Nanobody variants against the LTD domain of human lamin tail domain-containing protein 1

Target, the LTD domain: EVGQFTSSSLGDVEIAEVNVKGLFVKLINSSLDKEMAIGDHILQQNVNGQTISLYRFLPNIVMQANSTVTVWAAASEAKHQPPSDFLWKEQDKFRASPDCITILCKPNGQAIAWYTPIH

Starting nanobody, numbered sequentially along the chain: DVQLVESGGGLVQPGGSLRLSCAASGFTFSEAAMGWFRQAPGKEREFIGAINQDIIISYYEVSEKGRFTISRDNSKNTLYLQMNSLRPEDTAVYYCAARLVSSPSSRFGYWGQGTLVTVSS

Predicted structure:
């Protein structure tokens, strides 16, 4: 069963998709004219209140206005091509099940975007 | 039409507690993301926490003290913020916000008028 999800954000950067096969998480910067610094930001997934995966962007990564960034799991066999495509070799697949919450956080841990199931 | 009405603000002494309510109408409350924000004088608006259906997204990672608890009662279309161990720096206008499932934007698009909380001795 494929779960339905909704994306919520405090600003212009949002989680556009967690791939249903767990191959990637896609971020979008919906601003038409403002870039967004995402260096040291944290992409994490939680199940039942427990963090099950945590990816930290390297320092000095910037999302251009009106652009996407994709973090690829190892099973995708994607190429690591910053700043648009990041290969996370340590994570075979992302969790895409309806019990999983995906959260983008500032370096200090404050949530700025999240991707949650719709029941 | 969507309406969000905060209540429960007021003057409270440091160390006290206050429970804020946000009465919602005009949308399917149980499906929406509901959030609390605050804005102190001269400061930018600050996110406190949100609840999407039964899932709480909060600033727990930012605030390890556990003083604020967000909850909702779908039978009353009401969002709550329980604030304990209040401090003068918690003085702010507190806002309820909603992001509807039907919204094309992922941002919170509907806002209440705010309720003032003043913490002073």
């Amino acid at each position: 069963e494929v779960g339905q999800f909704t994306s919520s954000s405090l600003g212009d950067v949002e989680i556009a998709e967690v791939n249903v096969k767990g191959l990637f998480v896609k971020l979008i910067n919906s601003s038409l004219d403002k870039e967004m610094a995402i260096g040291d930001h944290i992409l994490q997934q939680n199940v039942n209140g427990q963090t099950i995966s945590l990816y930290r962007f390297l320092p000095n990564i910037v999302m251009q206005a009106n652009s996407t960034v994709t973090v690829w799991a190892a099973a995708s066999e994607a190429k690591h091509q910053p700043p648009s495509d990041f290969l996370w070799k340590e994570q075979d697949k992302f969790r895409a099940s309806p019990d999983c919450i995906t959260i983008l956080c500032k370096p200090n841990g404050q949530a700025i975007a999240w991707y949650t199931p719709i029941h | 039409d969507v309406q969000l009405v905060e209540s429960g603000g007021g003057l409270v002494q440091p160390g006290g507690s206050l429970r804020l309510s946000c009465a919602a109408s005009g949308f399917t409350f149980s499906e929406a993301a509901m959030g609390w924000f605050r804005q102190a004088p001269g400061k930018e608006r600050e996110f406190i926490g949100a609840i999407n259906q039964d899932i709480i997204i909060s600033y727990y990672e930012v605030s390890e003290k556990g003083r604020f608890t967000i909850s909702r009662d779908n039978s009353k279309n009401t969002l709550y913020l329980q604030m304990n161990s209040l401090r003068p720096e918690d003085t702010a206008v507190y806002y309820c916000a909603a992001r509807l499932v039907s919204s094309p934007s992922s941002r919170f698009g509907y806002w209440g008028q705010g309720t003032l909380v003043t913490v002073s001795s």

All structures and binding effects described here came from computation, and none was measured.

1. The first design changed the binder's glutamine 53, in CDR2, to tryptophan. Gln53 had lain against the target's His119, hydrogen bonding to its side chain and backbone. Predicted binding was essentially unchanged, so the starting nanobody remained the reference. Trp53 covered the target's Ile118 and His119 and hydrogen bonded to the Pro117 backbone, which may have offset the lost bonds.

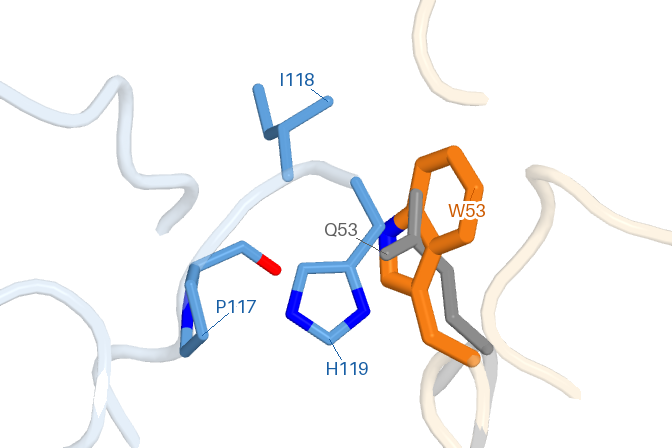
Glutamine 53 to tryptophan, with the old side chain gray, the new one orange and the target's Pro117, Ile118 and His119 blue. Only one of the repeated predictions is pictured each time, with dashes for its possible hydrogen bonds; only those that persist from model to model count as bonds in the text.

2. In CDR3, serine 106 was swapped to valine. Ser106 had touched the target's Ser8, hydrogen bonded to Ser9 and Glu14, and paired backbone to backbone with Ser9. The design came out level in the prediction and was set aside. Val106 kept the backbone pairing and packed against the target's Ser7, Ser8, Ser9 and Glu14, perhaps compensating for the missing hydroxyl.

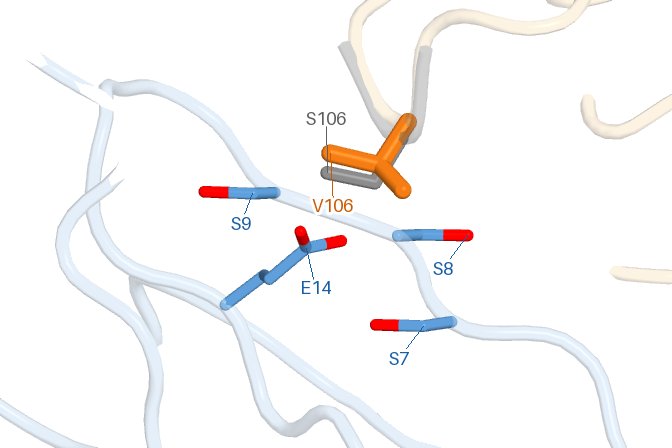
Serine 106 to valine, beside the target's Ser7, Ser8, Ser9 and Glu14.

3. Glutamine 53, the partner of the target's His119, was changed to proline. This was predicted to destabilize the complex severely and was dropped. No reliable binding arrangement emerged. Proline restricts the backbone and lacks an amide hydrogen, so it may have distorted CDR2.

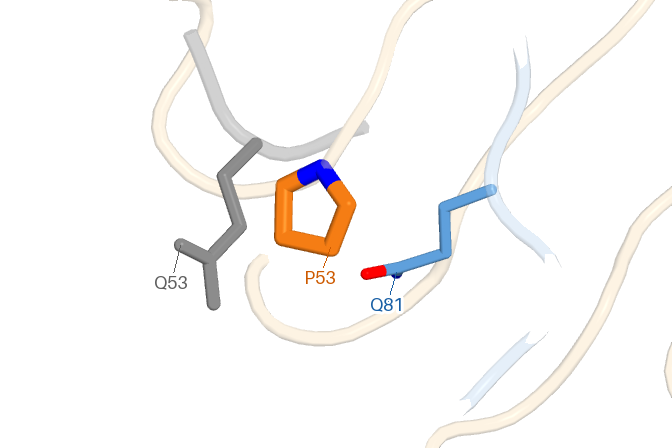
Glutamine 53 to proline, with the reference binder overlaid on the new pose and the target's Gln81 drawn.

4. Glutamine 53 to leucine removed the amide that had bonded to the target's His119. The design came out behind in the prediction and was not kept. Leu53 rested against the target's Ile118 and His119 without hydrogen bonding. Its modest hydrophobic surface apparently did not repay that loss, even with new contacts from the binder's Ile57, Tyr59 and Tyr60.

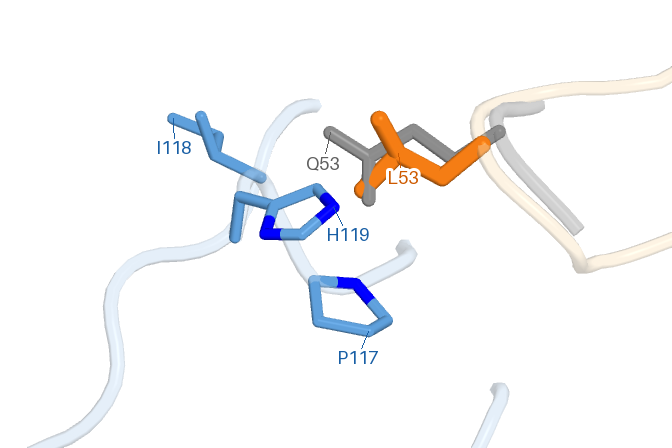
Glutamine 53 to leucine, near the target's Pro117, Ile118 and His119.

5. Alanine 50, a CDR2 residue that sat against the target's Trp114, was changed to glycine. The swap was predicted to weaken binding greatly, so alanine stayed. The binder could no longer be placed with confidence. Removing the methyl group may have left a gap beside the target's indole ring, loosened the binder's backbone, or both.

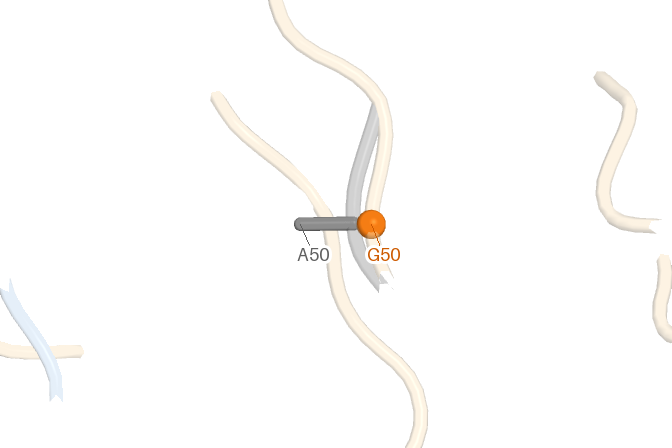
Alanine 50 to glycine, with the reference binder overlaid on the new pose.

6. In CDR3, arginine 99 was swapped to histidine. Arg99 had hydrogen bonded to the target's Thr6 and the backbone of Ser7. The swap was predicted to stabilize the complex, and this design became the reference. His99 instead packed against the target's Ser8 and hydrogen bonded to it, while the binder's Asn52 gained packing on the target's Thr116. A compact polar ring may have suited this hydroxyl-rich strand better than a long, flexible, charged chain.

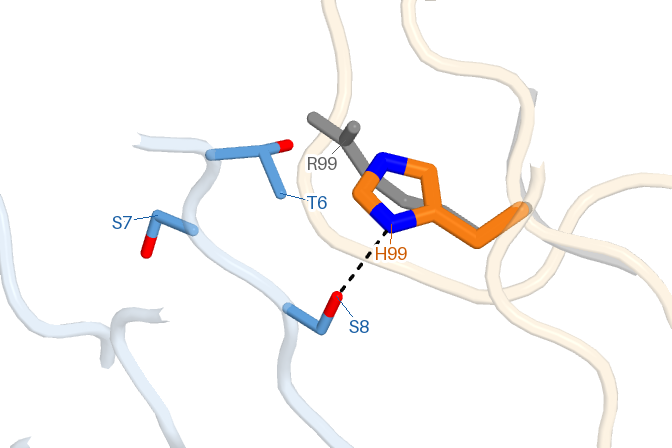
Arginine 99 to histidine, along the target's Thr6, Ser7 and Ser8.

7. Tyrosine 59 in CDR2, which had leaned on the target's Gln110, was changed to glutamine. The design came out slightly ahead in the prediction and became the reference, carrying His99 with it. Gln59 kept the Gln110 contact and added a hydrogen bond to the backbone of the target's Ala111, a plausible source of the small gain.

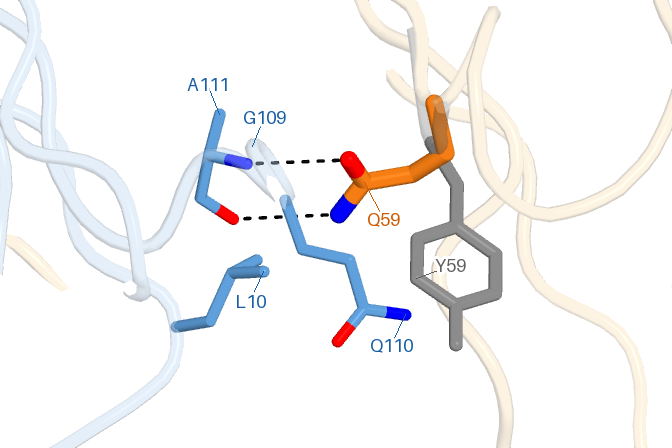
Tyrosine 59 to glutamine, with the target's Leu10, Gly109, Gln110 and Ala111.

8. Isoleucine 55 in CDR2 was swapped to tyrosine. Ile55 had nestled against the target's Ile101, Thr116 and Pro117. In the prediction this probably weakened binding, and it was not adopted. Tyr55 still touched Ile101 and Pro117 and hydrogen bonded to the backbone of the target's Pro98, but lost Thr116. The branched aliphatic chain may have fitted this largely nonpolar patch more closely.

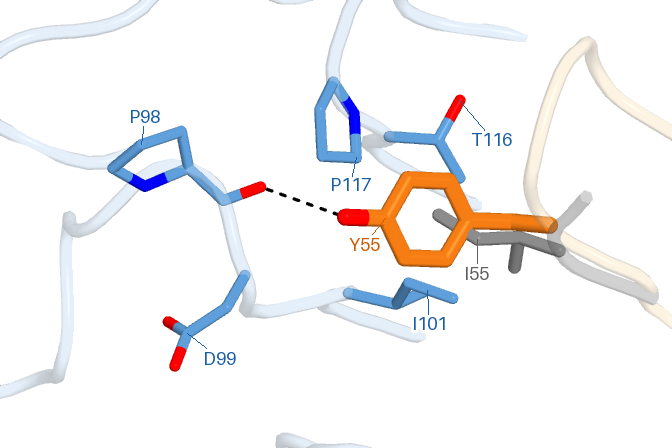
Isoleucine 55 to tyrosine, among the target's Pro98, Asp99, Ile101, Thr116 and Pro117.

9. Isoleucine 57, another CDR2 contact of the target's Trp114, was shortened to valine. The predicted stability of the complex hardly moved, and the reference kept isoleucine. Val57 still reached Trp114, suggesting that the extra carbon contributed little.

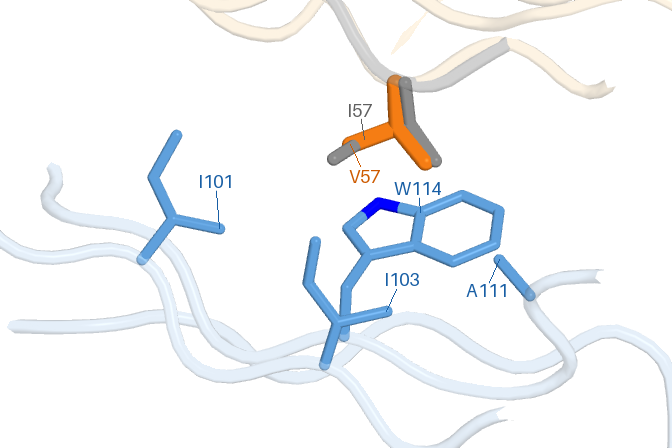
Isoleucine 57 to valine, with the target's Ile101, Ile103, Ala111 and Trp114.

10. Glutamine 53 to tryptophan was tried again, now alongside His99 and Gln59. In this reference, Gln53 touched the target's His119 without hydrogen bonding. The prediction showed no real difference, and glutamine stayed. Trp53 again spanned the target's Ile118 and His119 and bonded to the Pro117 backbone. Why these added contacts brought no benefit was unclear.

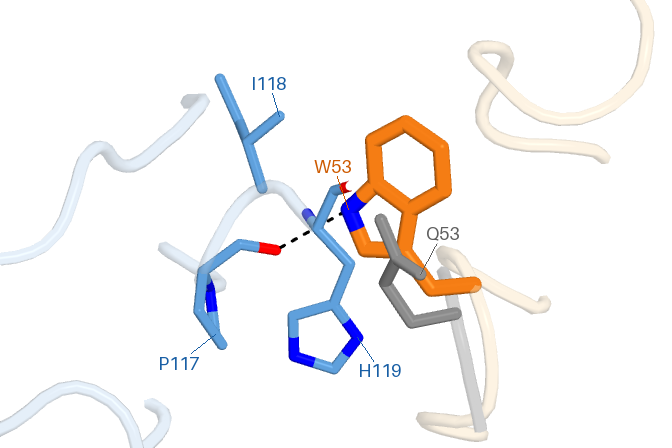
Glutamine 53 to tryptophan, beside the target's Pro117, Ile118 and His119.

11. In CDR3, phenylalanine 108 was changed to tryptophan. Its ring had rested on the target's Trp114. The design fell far behind in the prediction and was discarded. It gave no trustworthy pose from which to read contacts, but the larger indole may not have fitted the space occupied by the phenyl ring.

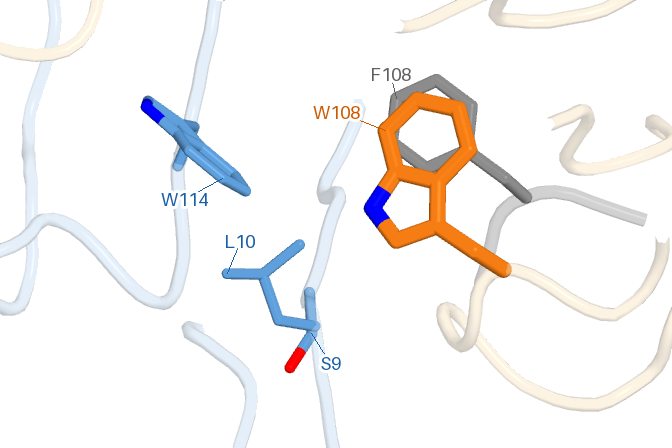
Phenylalanine 108 to tryptophan, with the target's Ser9, Leu10 and Trp114.

12. Glutamine 53, still lying against the target's His119, was swapped to asparagine. This was predicted to weaken binding, and the reference stood. Asn53 hydrogen bonded to the target's His119 and Pro117 backbone, while the binder's Gln59 lost its bond to the target's Ala111. Engaging the shorter amide may have shifted CDR2 at a cost elsewhere.

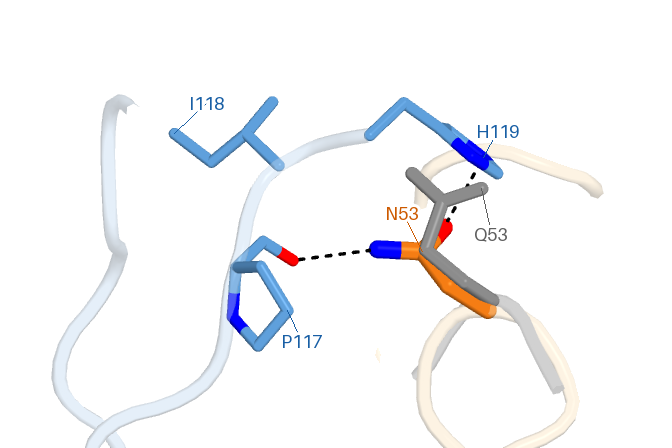
Glutamine 53 to asparagine, near the target's Pro117, Ile118 and His119.

13. Glutamine 53 to histidine put a small polar ring at the same contact with the target's His119. The swap was predicted to destabilize the complex and was left out. His53 still touched His119, and the binder's Ile57 gained contact with the target's Ile101, so the contacts did not explain the decline.

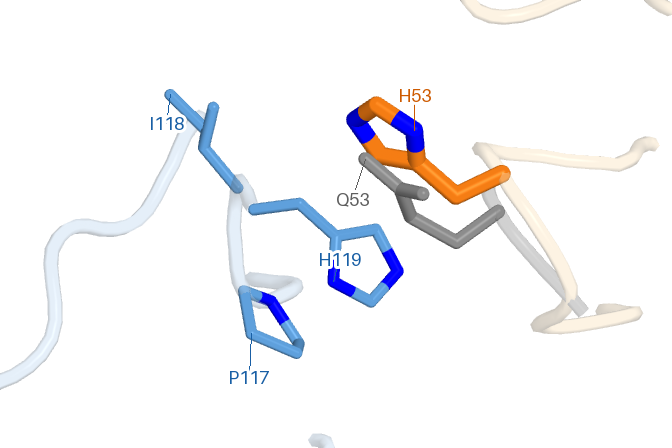
Glutamine 53 to histidine, with the target's Pro117, Ile118 and His119.

14. Glutamine 53 to tyrosine placed a larger ring where the amide had met the target's His119. The design roughly tied with the reference in the prediction and was not carried forward. Tyr53 covered the target's Ile118 and His119, and the binder's Asn52 and Glu61 gained hydrogen bonds to the target. As with tryptophan, a broad aromatic face may have been enough to stand in for glutamine.

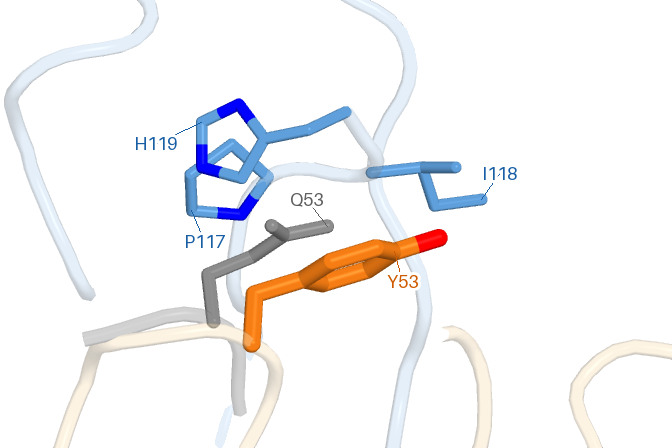
Glutamine 53 to tyrosine, alongside the target's Pro117, Ile118 and His119.

15. In CDR2, asparagine 52 was changed to serine. In the reference, Asn52 had hydrogen bonded to the target's Thr116. The swap was predicted to strengthen binding slightly, making this design the reference. Ser52 packed against Thr116 and hydrogen bonded to the target's Trp114. The smaller polar group may have settled more easily between them.

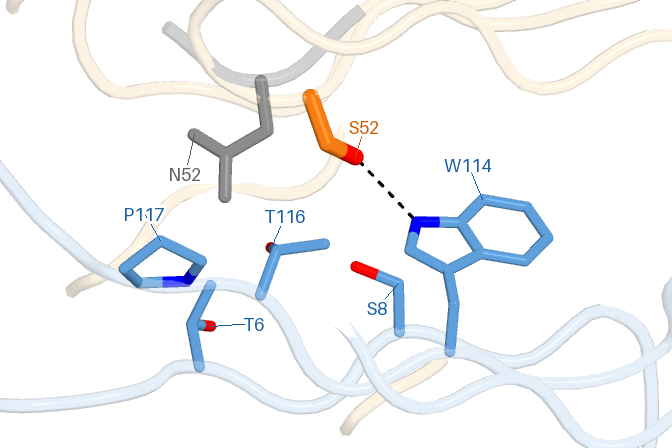
Asparagine 52 to serine, among the target's Thr6, Ser8, Trp114, Thr116 and Pro117.

16. Phenylalanine 108 was swapped to isoleucine. In this reference, Phe108 touched both Leu10 and Trp114 of the target. The swap was predicted to destabilize the complex sharply and was rejected. No dependable bound structure resulted. Together with the tryptophan design, this suggested that the site needed the size and flat shape of a phenyl ring as well as its hydrophobicity.

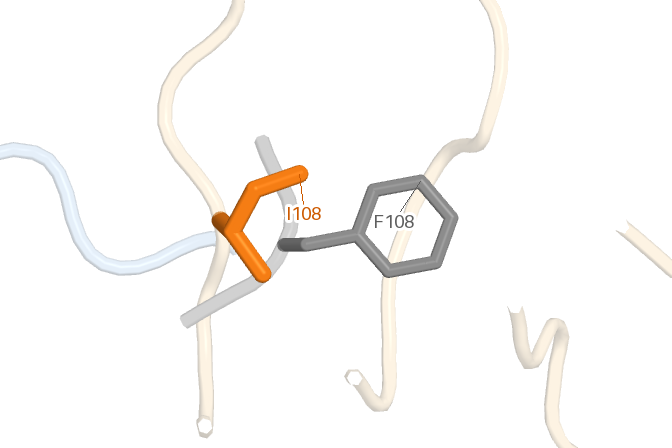
Phenylalanine 108 to isoleucine, with the reference binder overlaid on the new pose.

Design 15 ranked best overall, combining arginine 99 to histidine, tyrosine 59 to glutamine and asparagine 52 to serine. It came out far ahead of the starting nanobody in the prediction, with a confidently modelled interface.

Its sequence: DVQLVESGGGLVQPGGSLRLSCAASGFTFSEAAMGWFRQAPGKEREFIGAISQDIIISQYEVSEKGRFTISRDNSKNTLYLQMNSLRPEDTAVYYCAAHLVSSPSSRFGYWGQGTLVTVSS

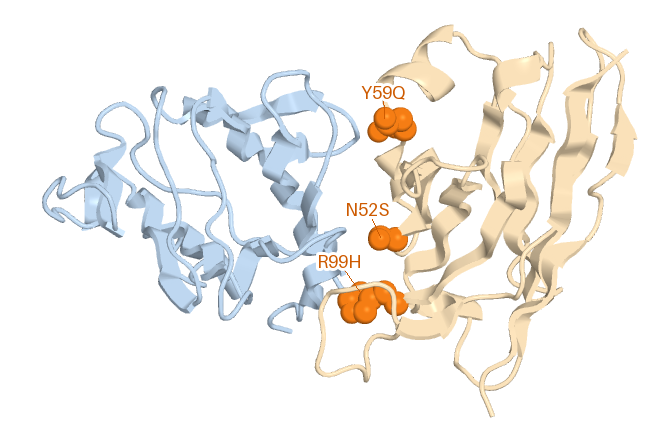
The whole final complex, with the target pale blue, the binder pale orange and the side chains that differ from the start as orange spheres.

The predictions favored a closely fitted hydrophobic core around the target's Leu10 and Trp114. The binder's Phe47 and Phe108 touched both, Phe37 met Leu10, and Ala50 and Ile57 met Trp114. The framework residues Phe37 and Phe47 were never varied, and valine served as well as isoleucine at 57. Nearby, binder position 55 probably preferred isoleucine to tyrosine against the target's Ile101 and Thr116.

Around that core, the predictions favored smaller polar side chains at three binder positions: histidine at 99 for the target's Ser8 and, more modestly, serine at 52 for Trp114 and Thr116 and glutamine at 59 for Gln110. The bond from Gln59 to the target's Ala111 was absent from the final model, so its role remained uncertain. Binder position 106 paired its backbone with the target's Ser9 as either serine or valine, and the untested Arg107 formed a salt bridge with the target's Asp12.

At binder position 53, facing the target's Ile118 and His119, the predictions favored glutamine, tryptophan and tyrosine about equally, over leucine, asparagine and histidine. The swaps they argued against most strongly were proline at 53, glycine at 50, and tryptophan or isoleucine at 108.